Designing a minibinder against an EAL domain-containing protein

The starting design is a helical minibinder of 84 residues that lays its second, third and fourth helices against an EAL domain-containing protein from Oscillatoriales. Every structure and binding outcome here comes from computation, with nothing measured at the bench.

Target sequence, possibly one domain of the protein: MIKIDRSFIRNIIADSKTEAITIAIIQMAHSLNLRVVAEGVETQAELDFLRKHKCDEIQGYLFSAPLPTSKFEQLLKEGKKSI

Starting design: SDPKIKKIVAAWVKELSERVAAIPGPTSEDFARVFVNLGLEYVRGLSSREIERFLYFAQVAIYAESQGDTPEEGEAMFIAMRNQ

Binder helix 2 rests on a largely nonpolar helical face of the target that includes I21, A24, I25, M28 and L32. Helix 3 shares that face and hydrogen-bonds to the backbone of a target strand at M1 and K3. Helix 4 meets target D5, S7 and F8. Each mutant is made from, and compared with, the best design so far, called the parent.

Mutant 1. What happens when F78M replaces an aromatic ring in binder helix 4 with a flexible chain? Result: predicted affinity increases. F78 lies against target D5 and F8, whereas M78 keeps only D5. Elsewhere, binder M81 reaches target R10, and binder V36 takes over from F31 in touching target A24. Methionine may let the helices settle more comfortably. F78M is carried forward.

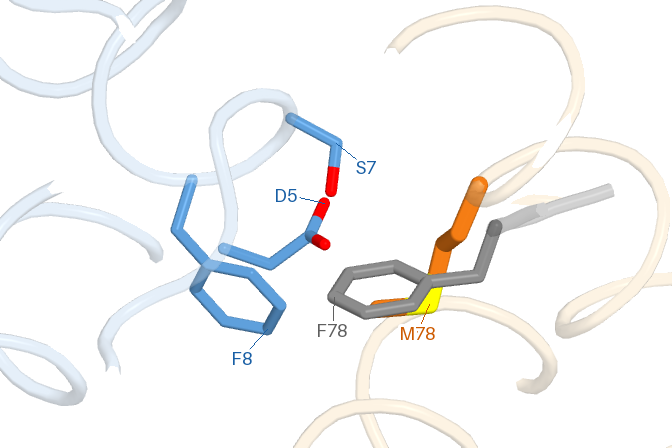
F78M beside target D5, S7 and F8, with the old side chain in gray, the new one in orange and target residues in blue. Dashes in these pictures mark polar contacts in a single prediction; the discussion ignores those that don't recur across predictions.

Mutant 2. How does the design respond to I51F, a larger side chain in helix 3? Result: it is far less likely to bind, by the model. I51 nestles against target L32 and L34, but the mutant cannot be placed reliably on the target. The ring may be too bulky, though there are no new contacts to check this against. The parent stays.

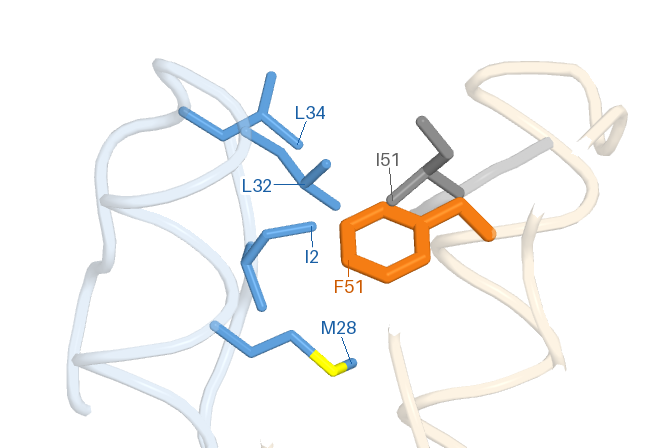
I51F shown with target I2, M28, L32 and L34.

Mutant 3. What does a positive charge do in the middle of helix 3, through Q59K? Result: the modelled interaction gets much weaker. Q59 hydrogen-bonds to the backbone of target K3 and D5 while touching F8 and I25. Lysine keeps all of this except the bond to D5. Binder M78 and M81 also lose target D5 and R10, respectively, although binder S66 gains target K17. Glutamine's amide can both donate and accept hydrogen bonds, and lysine, which only donates, probably cannot stand in for it. Q59 remains.

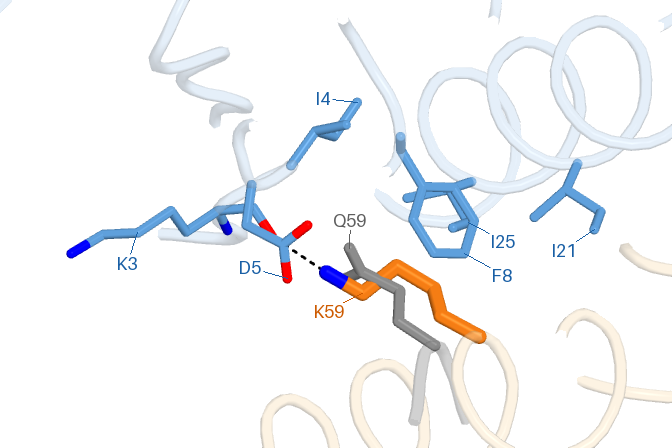
Q59K among target K3, I4, D5, F8, I21 and I25.

Mutant 4. What follows from reversing a charge in helix 4 with R82E? Result: predicted affinity decreases sharply. R82 forms a salt bridge with target D5, while glutamate puts a negative charge near both D5 and E39 of the target. Binder F35 also loses target M28. Attraction has apparently turned into repulsion, and the parent keeps its arginine.

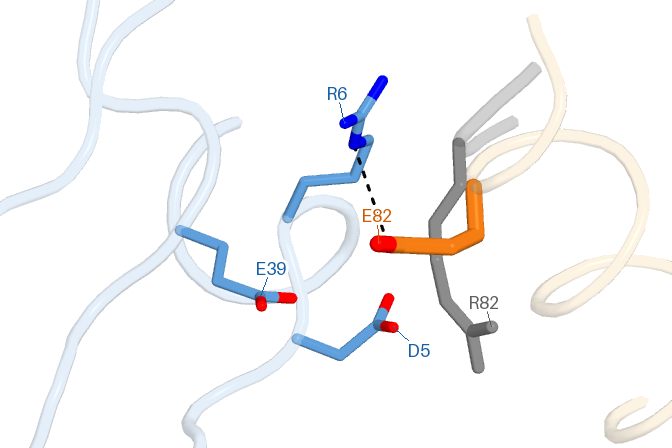
R82E near target D5, R6 and E39.

Mutant 5. How does a ring compare with leucine when helix 3 carries L55F? Result: the mutation is predicted to improve binding. L55 touches target I2 and M28, and F55 adds I25, A29 and L32. The ring seems to fill the nonpolar space between the target's strand and helix more completely, outweighing contacts lost by binder V36, I51 and E52. L55F joins the parent.

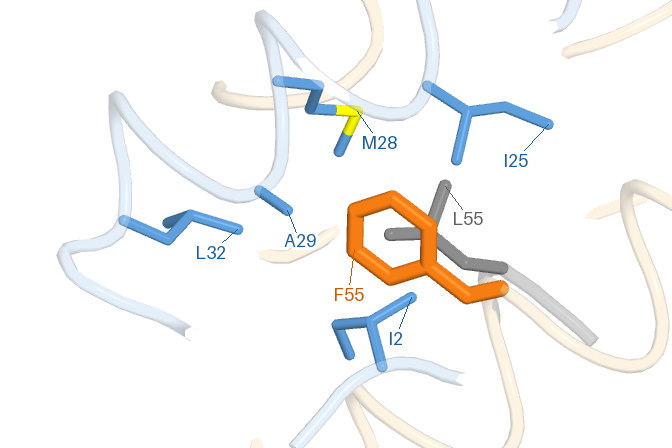
L55F with target I2, I25, M28, A29 and L32.

Mutant 6. What if F35M exchanges a ring for methionine in helix 2? Result: the design becomes much less likely to bind, by the model. F35 covers target A24, I25 and M28; methionine shifts to I21 and A24. Binder A32 and V36 gain contacts, but others go, including the hydrogen bond from binder E52 to target M1. The broad, rigid ring probably helps seat the whole binder, and F35 stays.

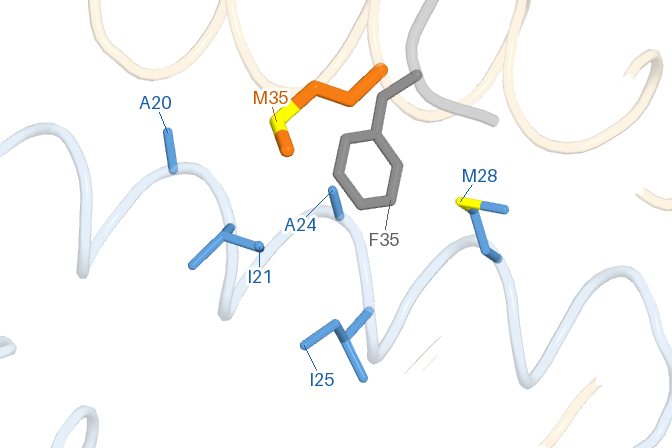
F35M against target A20, I21, A24, I25 and M28.

Mutant 7. How does Q59D, a shorter, acidic side chain in helix 3, fare? Result: it is predicted to impair binding severely. Glutamine's hydrogen bonds to the backbone of target K3 and D5 vanish, and aspartate only grazes target K3, I4, D5 and I25. It is probably too short, it has no side-chain donor, and its charge may be unwelcome beside D5. The parent is unchanged.

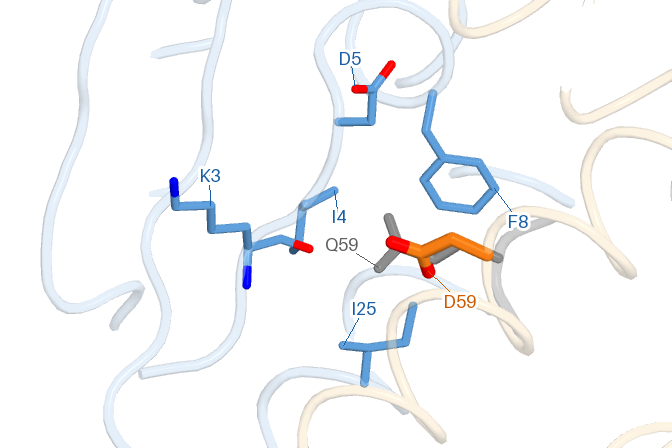
Q59D alongside target K3, I4, D5, F8 and I25.

Mutant 8. And what does aspartate do one turn earlier in that helix, as F55D? Result: predicted affinity decreases steeply. F55 spans target I2, I25, M28, A29 and L32, but D55 reaches only I2. Binder V43 and F54 also come away from target M28. A small, charged group presumably leaves the pocket underfilled and is costly to remove from water. F55 is retained.

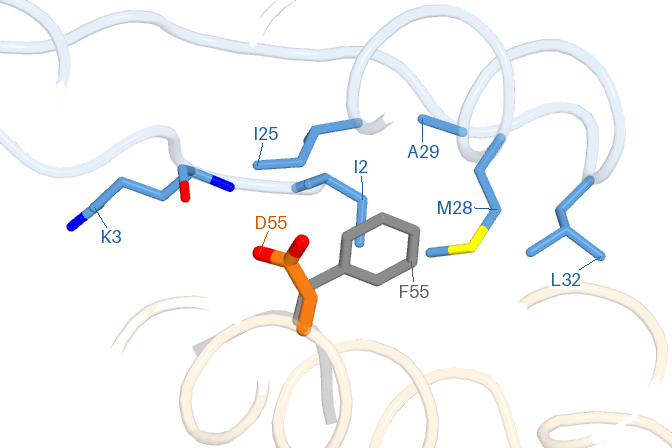
F55D with target I2, K3, I25, M28, A29 and L32.

Mutant 9. What is the effect of L40P in helix 2? Result: the modelled interaction gets weaker. Leucine leans on target S31 and L32, whereas proline merely brushes M28, and binder F54 loses its own contact with that methionine. Proline has less reach and lacks the backbone NH that a helix uses for hydrogen bonding, so both packing and helix shape may suffer. The mutation is dropped.

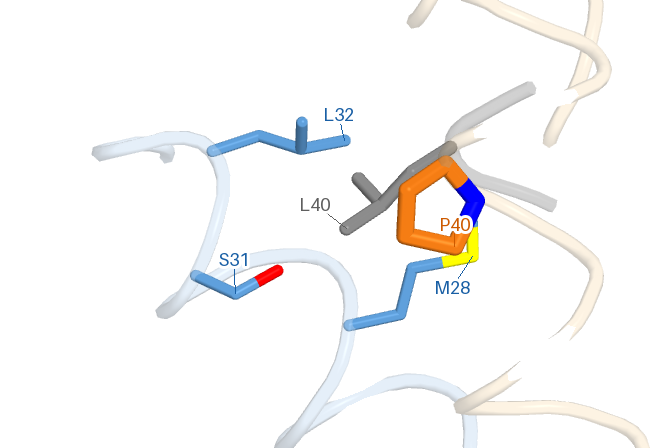
L40P next to target M28, S31 and L32.

Mutant 10. What comes of F35R, which puts a long, basic side chain in helix 2? Result: it is predicted to diminish binding greatly. Arginine touches target A20 and A24, giving up the ring's contacts with I25 and M28. Binder E65 gains a salt bridge to target K17, but binder F31, V43 and E52 lose interactions. Both replacements for F35 abandon target I25 and M28, which suggests that covering this patch matters. The parent stands.

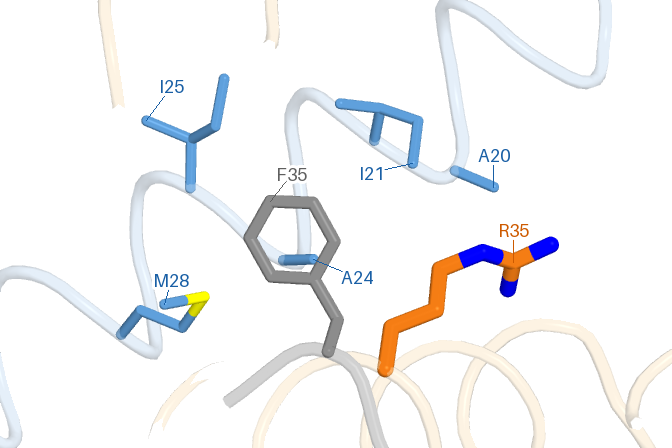
F35R shown with target A20, I21, A24, I25 and M28.

Mutant 11. Where does Q59L, a nonpolar substitution in helix 3, leave the design? Result: predicted affinity decreases. Leucine preserves the packing against target F8 and I25 but cannot make the hydrogen bonds to K3 and D5, which points to those bonds as glutamine's advantage. The setback is milder than with lysine or aspartate, perhaps because leucine brings no charge into a partly nonpolar site. Q59 is kept.

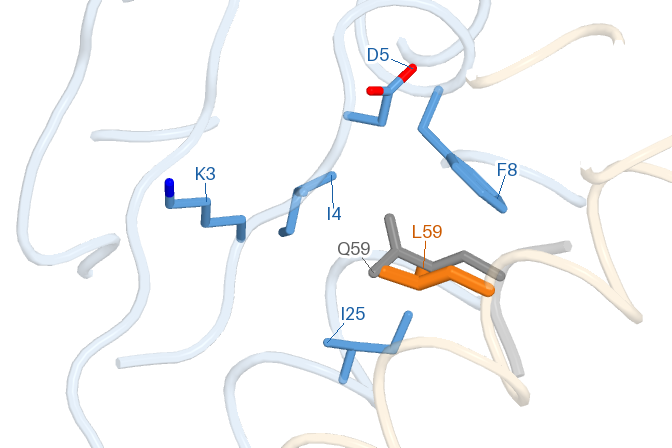
Q59L beside target K3, I4, D5, F8 and I25.

Mutant 12. What does removing a hydroxyl from helix 3 do in Y63F? Result: the modelled interaction is essentially unchanged. Either ring rests against target S7, so the hydroxyl appears to contribute little. The parent keeps Y63.

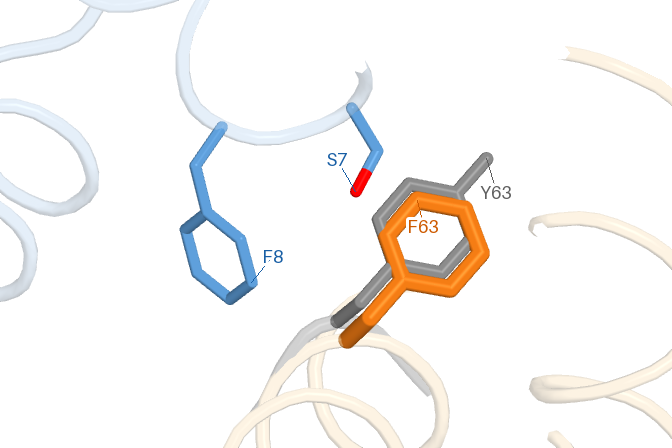
Y63F near target S7 and F8.

Mutant 13. What about the neighbouring position, where I62F swaps a branched side chain for a ring? Result: the mutation is predicted to boost binding. Both residues touch target F8 and I21, so their partners alone do not explain the gain. Binder E65 forms a salt bridge with target K17, while binder E52 loses target I2. The bridge or a snugger fit of the ring may help. I62F enters the parent.

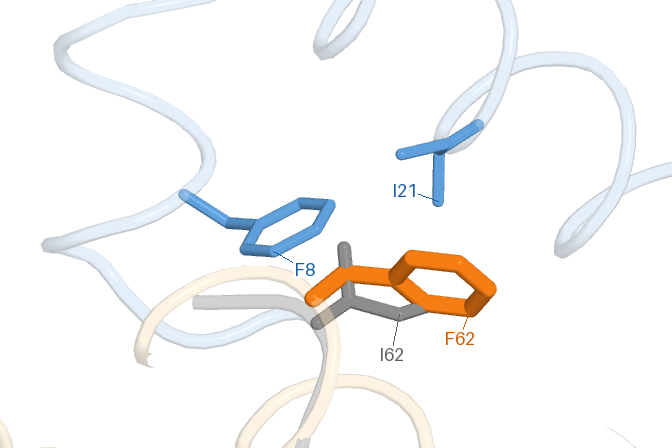
I62F with target F8 and I21.

Mutant 14. What happens when G39L adds a side chain to helix 2? Result: by the model, this mutant is far less likely to bind. G39 only skims target M28, and with leucine no dependable bound arrangement emerges. One possibility is that glycine leaves room for the target's methionine and leucine crowds it. G39 stays.

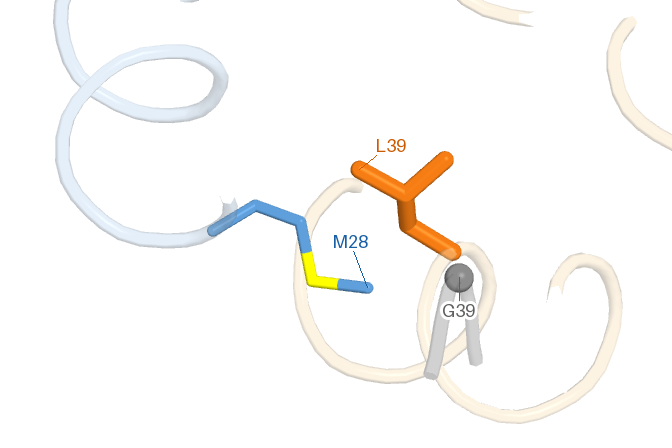
G39L beside target M28.

Mutant 15. How does adding a hydroxyl through F31Y, early in helix 2, affect the design? Result: predicted affinity stays about level. Tyrosine sits on target A20 and I21 just as phenylalanine does, and the hydroxyl seems to find no partner on the target. The parent retains F31.

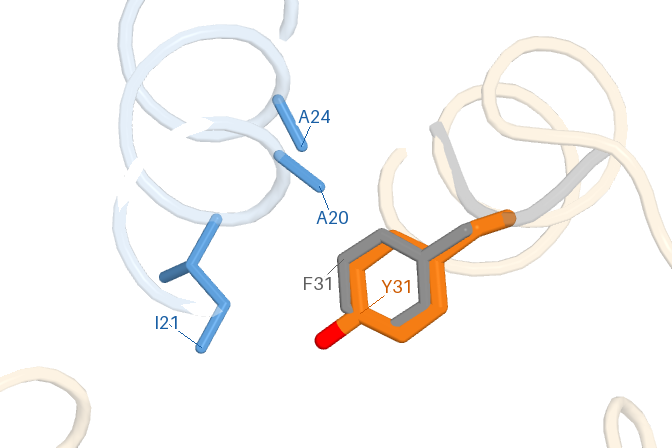
F31Y against target A20, I21 and A24.

Mutant 16. What does a longer polar side chain do at the start of helix 3, in S48Q? Result: predicted binding is much the same. Serine has no consistent target contact, while glutamine reaches target L34, and binder E52 gains packing against target M1 and I2. These additions at the rim apparently count for little, and S48 remains.

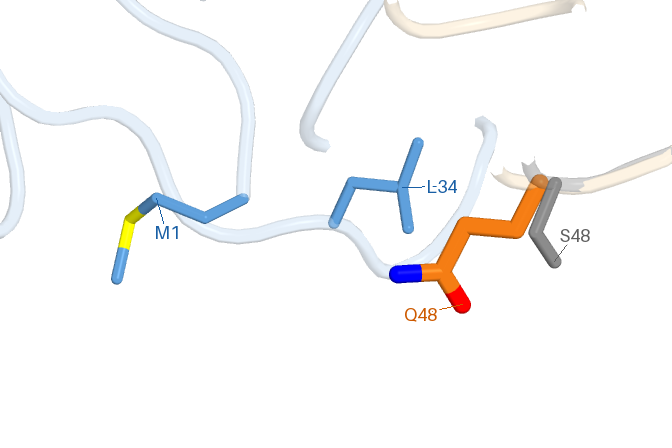
S48Q with target M1 and L34.

The best design overall is mutant 13, which carries F78M, L55F and I62F. Its predicted affinity is far higher than that of the starting design, and its interface is modelled with confidence.

Final design: SDPKIKKIVAAWVKELSERVAAIPGPTSEDFARVFVNLGLEYVRGLSSREIERFFYFAQVAFYAESQGDTPEEGEAMMIAMRNQ

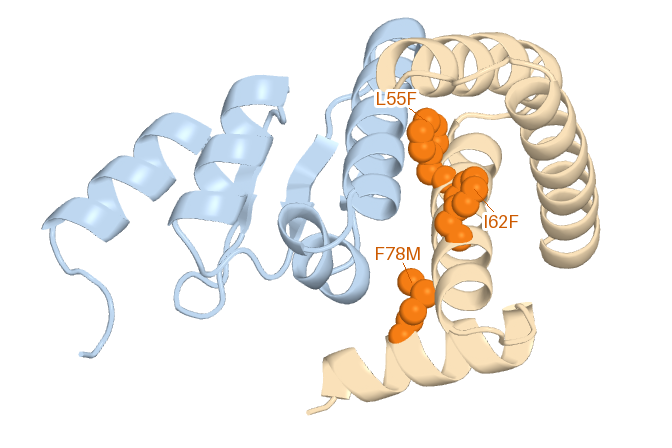
The whole final complex, with the target in pale blue, the binder in pale orange and the side chains that differ from the start as orange spheres.

What, then, does this target want from a binder? The predictions favor aromatic side chains over its nonpolar face: binder F35 on target A24, I25 and M28, binder F55 between target I2 and the helix bearing M28, and binder F62 on target F8 and I21. Binder L40 extends the packing to target S31 and L32. Among polar contacts, they favor a neutral amide at binder position 59, bonded to the backbone of target K3 and D5, and arginine at 82 opposite target D5. Methionine is preferred to phenylalanine at binder position 78, while 31 and 63 accept phenylalanine or tyrosine, and 48 accepts serine or glutamine.

On the binder, the predictions argue against methionine or arginine at 35, aspartate at 55, a charge or leucine at 59, glutamate at 82 and proline at 40. Added bulk depends on its setting: it is favored at 55 and 62, but leucine at 39 and phenylalanine at 51 are best avoided.